Interviewer: What is the target?

Designer: It is a NifU C-terminal domain-containing protein from Planctomycetota, part of the NIF system for iron-sulfur cluster assembly. Our sequence may cover just one domain.

Interviewer: The target reads: MSESLKEQVARILTEEVAPAFELDGSRIEVVDVSDGVAQLRFDGVCSSCPATLMTIIMGLEQELQKRIPQIAYIEAVI

The starting minibinder, 68 residues long, reads: HKKLKKLIKIKIHIKFIKNLIKKIKKLKKEIKNASKNEKQRLKRIIKRIKKQLIITIIALIILIKHHH

Co-folded model of the target and the binder:
């Protein structure tokens, strides 16, 4: 059966992208993928530490886009 | 050092803002050659990025105002 874009993003984050940044992919939830925008929720990342989250997002976005060019933008949700 | 950590945070905010602006510019270029449906999709993405940009700029202003 074919894999949805959301499922593809979740798989690639877990198997390739998160490990490359030494992040635990199981602590990253793909909440939604629509219009080429992936909404991610990070378990255990300080919500009041925006600089840390910005750094993570910039890195993940770059690597995810290399593998799934249909993703134009990543944003963090609480 | 507390002061150094704050300057690093400011730099990260600025880098993130620059990244968002660059992304908006790229998407606006893509709109020029896009079909009607793709233009609307790209405009929706730009709207989300602009919202994040405003939030990040406000966060940066607050961070700077507390820098002494």
């Amino acid at each position: 059966m074919s894999e949805s874009l959301k499922e593809q993003v979740a798989r690639i984050l877990t198997e390739e992208v998160a490990p490359a940044f030494e992040l635990d992919g199981s602590r990253i939830e793909v909440v939604d993928v629509s219009d080429g925008v992936a909404q991610l929720r990070f378990d255990g990342v300080c919500s009041s530490c925006p600089a840390t989250l910005m750094t993570i997002i910039m890195g993940l976005e770059q690597e995810l886009q290399k593998r799934i060019p249909q993703i134009a933008y990543i944003e963090a949700v609480i | 050092h507390k002061k150094l950590k704050k300057l690093i945070k400011i730099k990260i905010h600025i880098k993130f803002i620059k990244n968002l602006i660059k992304k908006i510019k790229k998407l606006k270029k893509e709109i020029k050659n896009a079909s009607k449906n793709e233009k609307q999709r790209l405009k929706r993405i730009i709207k989300r990025i602009k919202k994040q940009l405003i939030i990040t700029i406000i966060a940066l202003i607050i961070l700077i105002k507390h820098h002494h």

Where do they meet?

Designer: The binder's first helix lies along the target's helical A51, M54, I57, M58 and E61, and reaches Y73. Its second helix mainly covers loop residue D35 and strand residues V37, Y73 and E75. Every structure here is computed, and every verdict on binding comes from scoring those models, with nothing measured.

Interviewer: Take the binder substitution L27Y, in helix 1. How does that mutant fare?

Designer: Predicted affinity rises. L27 has no consistent contact with the target, whereas tyrosine rests against the target's A72 and hydrogen-bonds to its backbone. The longer, polar-tipped side chain apparently extends the interface. This mutant becomes the parent, the design against which we compare new substitutions.

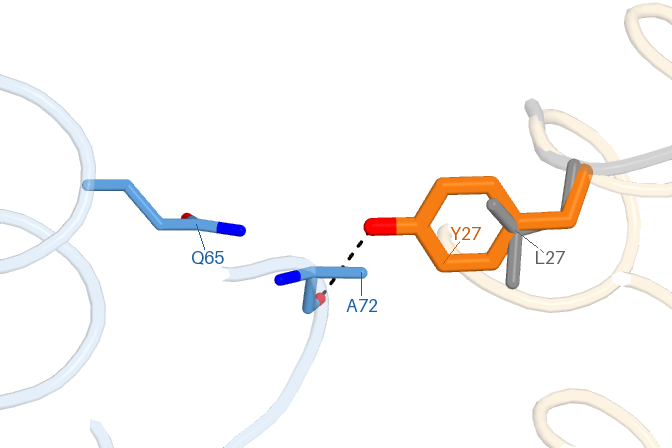
L27Y near target Q65 and A72, with the old side chain gray, the new one orange and target residues blue. These views use one predicted model apiece and draw its polar contacts as dashes; only those that persist from model to model count as bonds in the text.

Interviewer: What about I12L, in the same helix?

Designer: It is predicted to impair binding. Isoleucine touches both A51 and M54 on the target, while leucine keeps only A51, and the binder's T56 also loses M54. The two side chains are equally large, so the position of the branch probably matters. The parent keeps I12.

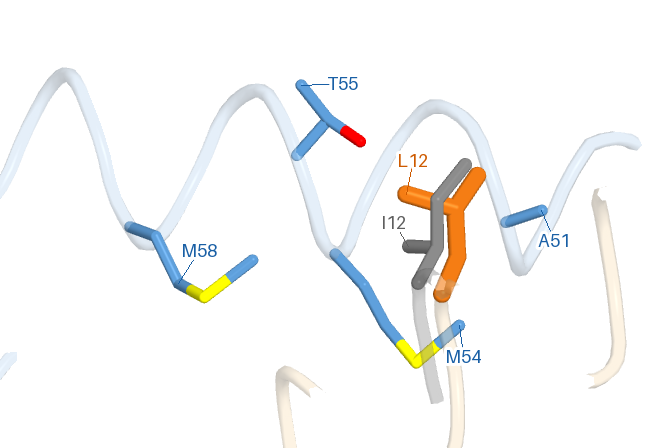
I12L with target A51, M54, T55 and M58.

Interviewer: And R44M, in helix 2?

Designer: The calculation disfavors it. Arginine forms a salt bridge with the target's D35, and methionine can lie against that aspartate but cannot pair with its charge. Binder L20 also loses target Y73, and binder I45 loses D35. The missing salt bridge is the likeliest cost, and R44 stays.

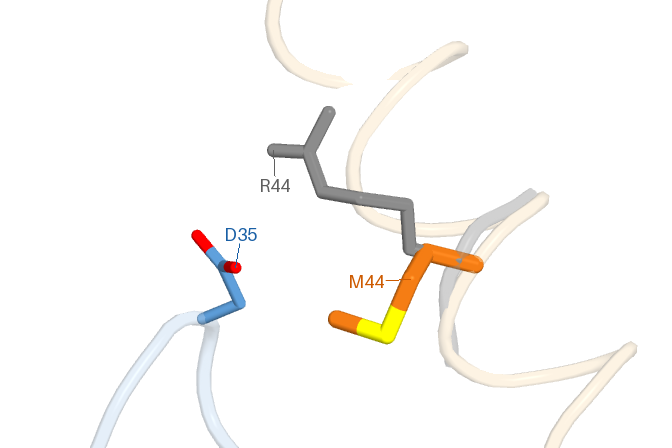
R44M with target D35.

Interviewer: What happens with K9Q, F16Y and I45L together?

Designer: They are predicted to stabilize the complex. Q9 touches the target's A51, as lysine did. Y16 keeps M54 and M58 but gives up I57, and L45 trades D35 and V37 for A72. The hydrogen bond to A72's backbone passes from binder Y27 to binder K23, while L20 and K23 draw back from target Y73. The contacts don't make the gain obvious, and no single substitution can take the credit. All three join Y27 in the new parent.

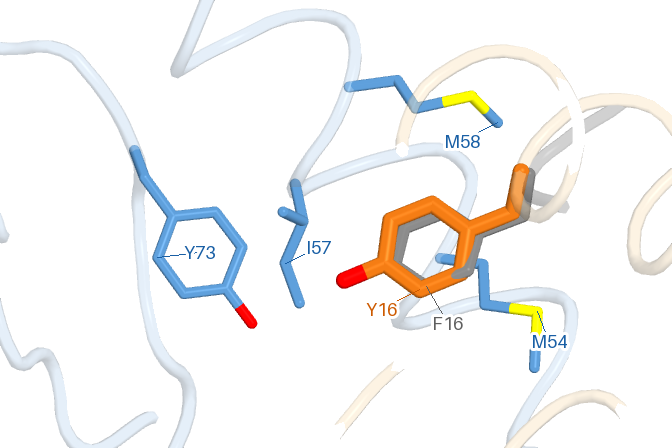
F16Y with target M54, I57, M58 and Y73.

Interviewer: How does H13M, in helix 1, compare with that parent?

Designer: Predicted affinity falls. Methionine lies against the target's M54 just as histidine does, but the neighboring binder residue I12 loses its contact there. Perhaps the flat ring fits better than a flexible chain, though the contacts say little. H13 is retained.

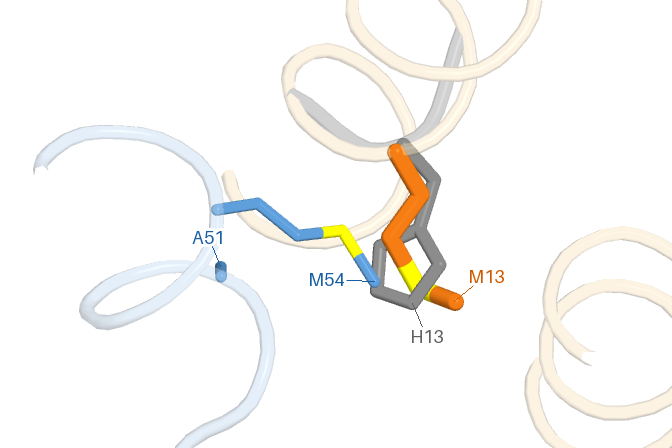
H13M with target A51 and M54.

Interviewer: Suppose helix 1 takes N19R, K22R and K29R.

Designer: Predicted binding is essentially unchanged. R19 keeps asparagine's contact with target M58 and adds a salt bridge to E61, while binder K23 stops nestling against E61. Positions 22 and 29 make no lasting target contact as either lysine or arginine. None is carried forward.

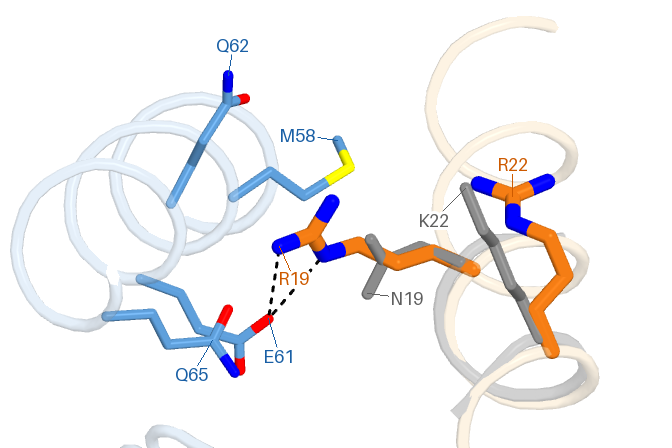
N19R and K22R with target M58, E61, Q62 and Q65.

Interviewer: And N19R alone?

Designer: The calculation is again indifferent, and the same exchange occurs at the target's E61. Binder K23 already pairs with that glutamate in the parent, so arginine may simply compete for it. An extra salt bridge need not be a net gain, and N19 stays.

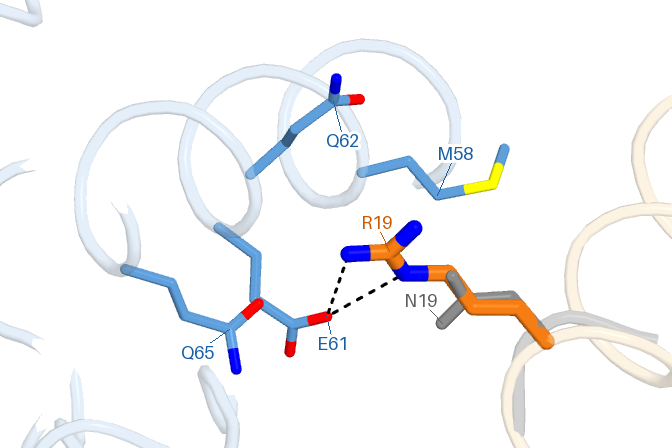
N19R with target M58, E61, Q62 and Q65.

Interviewer: What does N37S do, in helix 2?

Designer: It leaves predicted affinity about level. Neither asparagine nor serine engages the target from this position, so the interface has little to gain or lose. The parent stands.

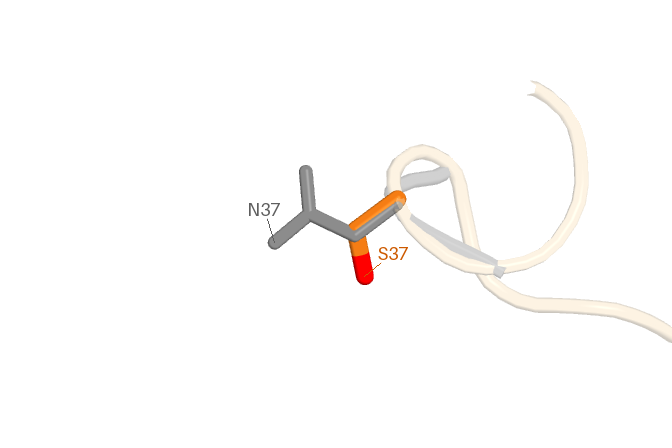
N37S, with no target residue near enough to draw.

Interviewer: Consider L20F, R44N and I49E, which span both helices.

Designer: That combination is computed to be strongly unfavorable, and the binder can no longer be placed reliably. In the parent, L20 grazes target Y73, I49 sits against it, and R44 pairs with D35. Asparagine removes a positive charge, glutamate puts a negative one where a hydrophobic group meets the ring, and phenylalanine adds bulk. Any of these could contribute, and all are dropped.

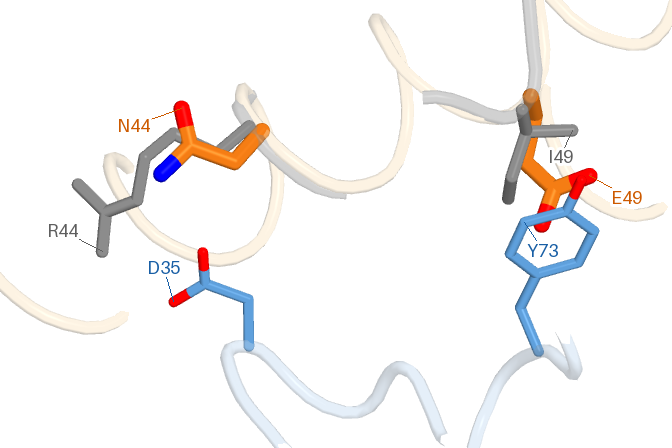
R44N and I49E overlaid on the parent's pose, with target D35 and Y73.

Interviewer: How about I12Q, R41K and I49T?

Designer: Predicted affinity falls steeply, and the binder shifts position. Q12 leaves the target's A51 and M54 and only brushes M58. R41 lay against D35 and hydrogen-bonded to its backbone, but lysine scarcely reaches it. T49 stays on Y73 and adds hydrogen bonds to it.

Along binder helix 1, Q9 loses A51, K15 loses M58, H13 moves from M54 to M58, and Y16 gains a hydrogen bond to E61. The new polar contacts seem a poor exchange for the original fit, although the blame cannot be divided. We keep the parent.

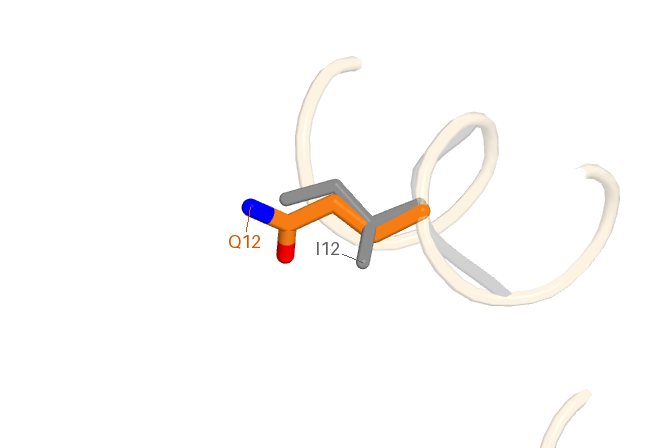
I12Q with the parent overlaid on the mutant's pose, and no target residue near enough to draw.

Interviewer: What of R48N, in helix 2?

Designer: It is predicted to destabilize the complex severely. Arginine lies across the target's V37 and forms a salt bridge with E75, while the asparagine mutant yields no trustworthy binding geometry. A short, neutral side chain presumably provides neither the reach nor the charge. Because this is a lone substitution, it points directly to R48, which stays.

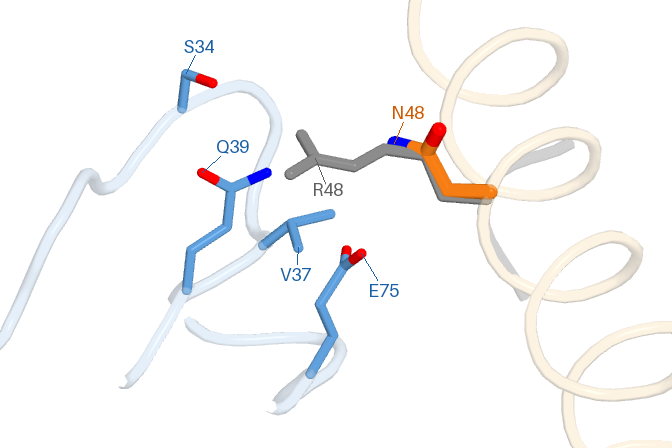
R48N with target S34, V37, Q39 and E75.

Interviewer: Now take I12M, R44Y and R48W.

Designer: The calculation heavily disfavors them and settles on no dependable arrangement. The aromatic rings are large, but they cannot reproduce the arginines' salt bridges to target D35 and E75. Methionine also changes the shape presented to A51 and M54. That fits the single substitutions at these positions, without showing which matters most here. The parent is unchanged.

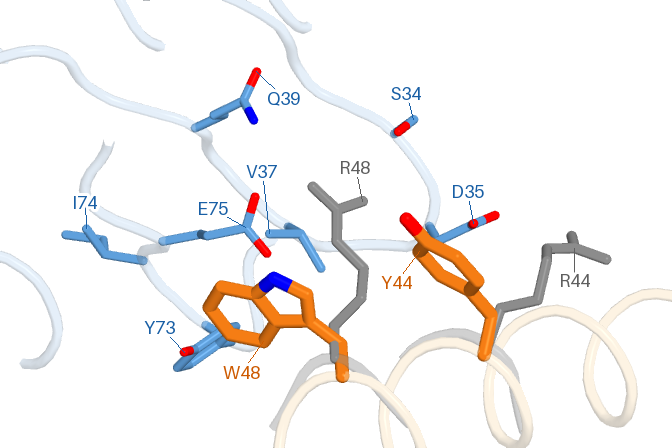
R48W and R44Y overlaid on the parent's pose, with target residues including D35, V37, Y73 and E75.

Interviewer: What does I55K do, in helix 2?

Designer: Computed binding hardly moves. Neither side chain has a persistent target contact, which probably explains why even a switch from hydrophobic to charged is tolerated. I55 remains.

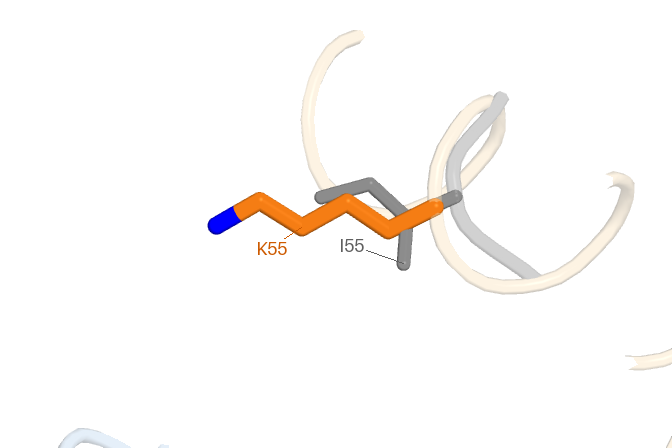
I55K, with no target residue near enough to draw.

Interviewer: And Q9Y, K23T and T56M?

Designer: They are predicted to impair binding greatly, leaving the binder's placement uncertain. In the parent, Q9 touches target A51 and T56 just skims M54, so larger residues might crowd those spots. K23 forms a salt bridge with E61 and a hydrogen bond to A72's backbone, and threonine is uncharged and much shorter. That loss is a plausible cause, but it isn't isolated. None is kept.

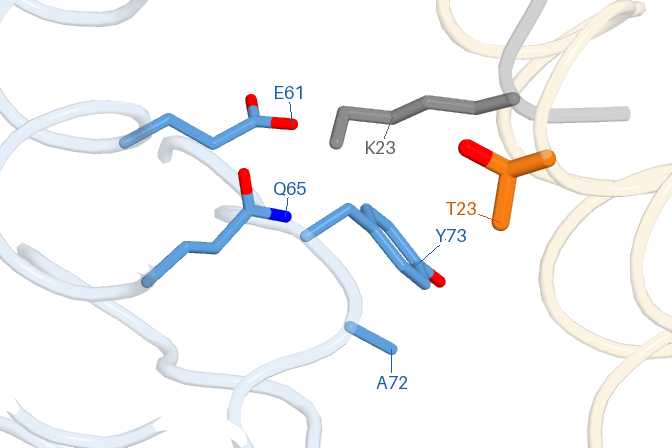
K23T with target E61, Q65, A72 and Y73.

Interviewer: How do I12V, R41N and L45N fare?

Designer: Predicted affinity drops sharply, and no credible docked structure emerges. Valine offers less surface to the target's A51 and M54. N41 may fall short of D35's backbone, and N45 replaces a hydrophobic contact with A72 by a polar group. The effects cannot be separated, and the parent stays.

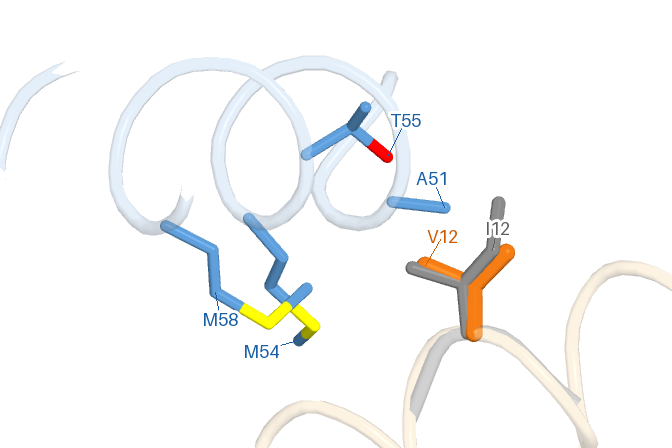
I12V overlaid on the parent's pose, with target A51, M54, T55 and M58.

Interviewer: What about Q52G, in helix 2?

Designer: It is computed to be roughly neutral. Glutamine and glycine both make only glancing contact with target Y73. Binder H13 gains A51 and L20 regains Y73, while I12 loses M54 and K23 sits less closely against E61. These changes may offset each other, and they caution against explaining any outcome by one lost contact. Q52 stays.

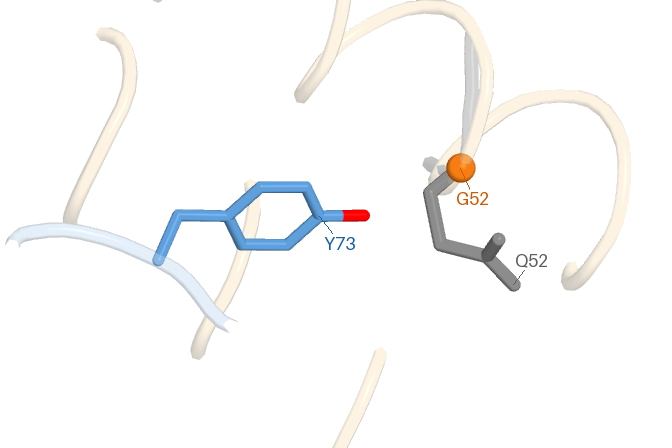
Q52G with target Y73.

Interviewer: Which design comes out best overall?

Designer: The one carrying K9Q, F16Y, L27Y and I45L. The calculation favors it over the start and models its interface with confidence.

Its sequence is: HKKLKKLIQIKIHIKYIKNLIKKIKKYKKEIKNASKNEKQRLKRLIKRIKKQLIITIIALIILIKHHH

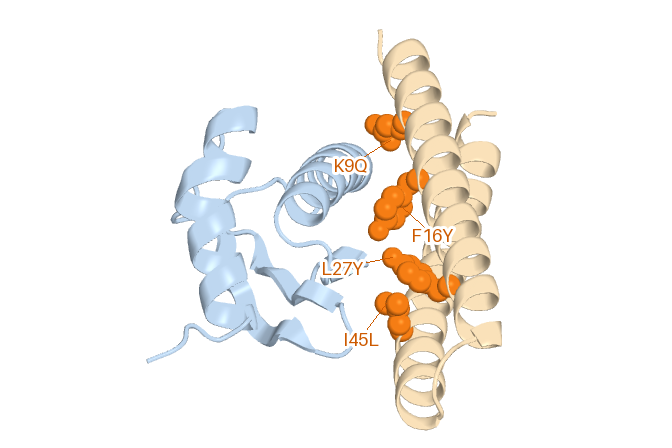
The final complex, with the target pale blue, the binder pale orange and the side chains that differ from the start as orange spheres.

Interviewer: So what does this target want from a binder?

Designer: The predictions favor a close fit of helix 1 to the target's hydrophobic A51, M54 and M58. Isoleucine is preferred at binder position 12 and histidine at 13, with Q9, K15, Y16 and N19 completing that face. Around target A72 and Y73, they favor tyrosine at 27, and the best design has hydrophobic L45 and I49, though neither is tested alone.

They also favor long, positive side chains opposite the target's acids. The evidence is clearest for binder R48 at E75 and R44 at D35, and comes only from combined substitutions for K23 at E61 and R41 at D35's backbone. The models argue against shortening or neutralizing those residues, reshaping I12, or making 45 and 49 polar. A further positive charge near E61 brings no predicted benefit, nor do the substitutions tried at 22, 29, 37, 52 and 55.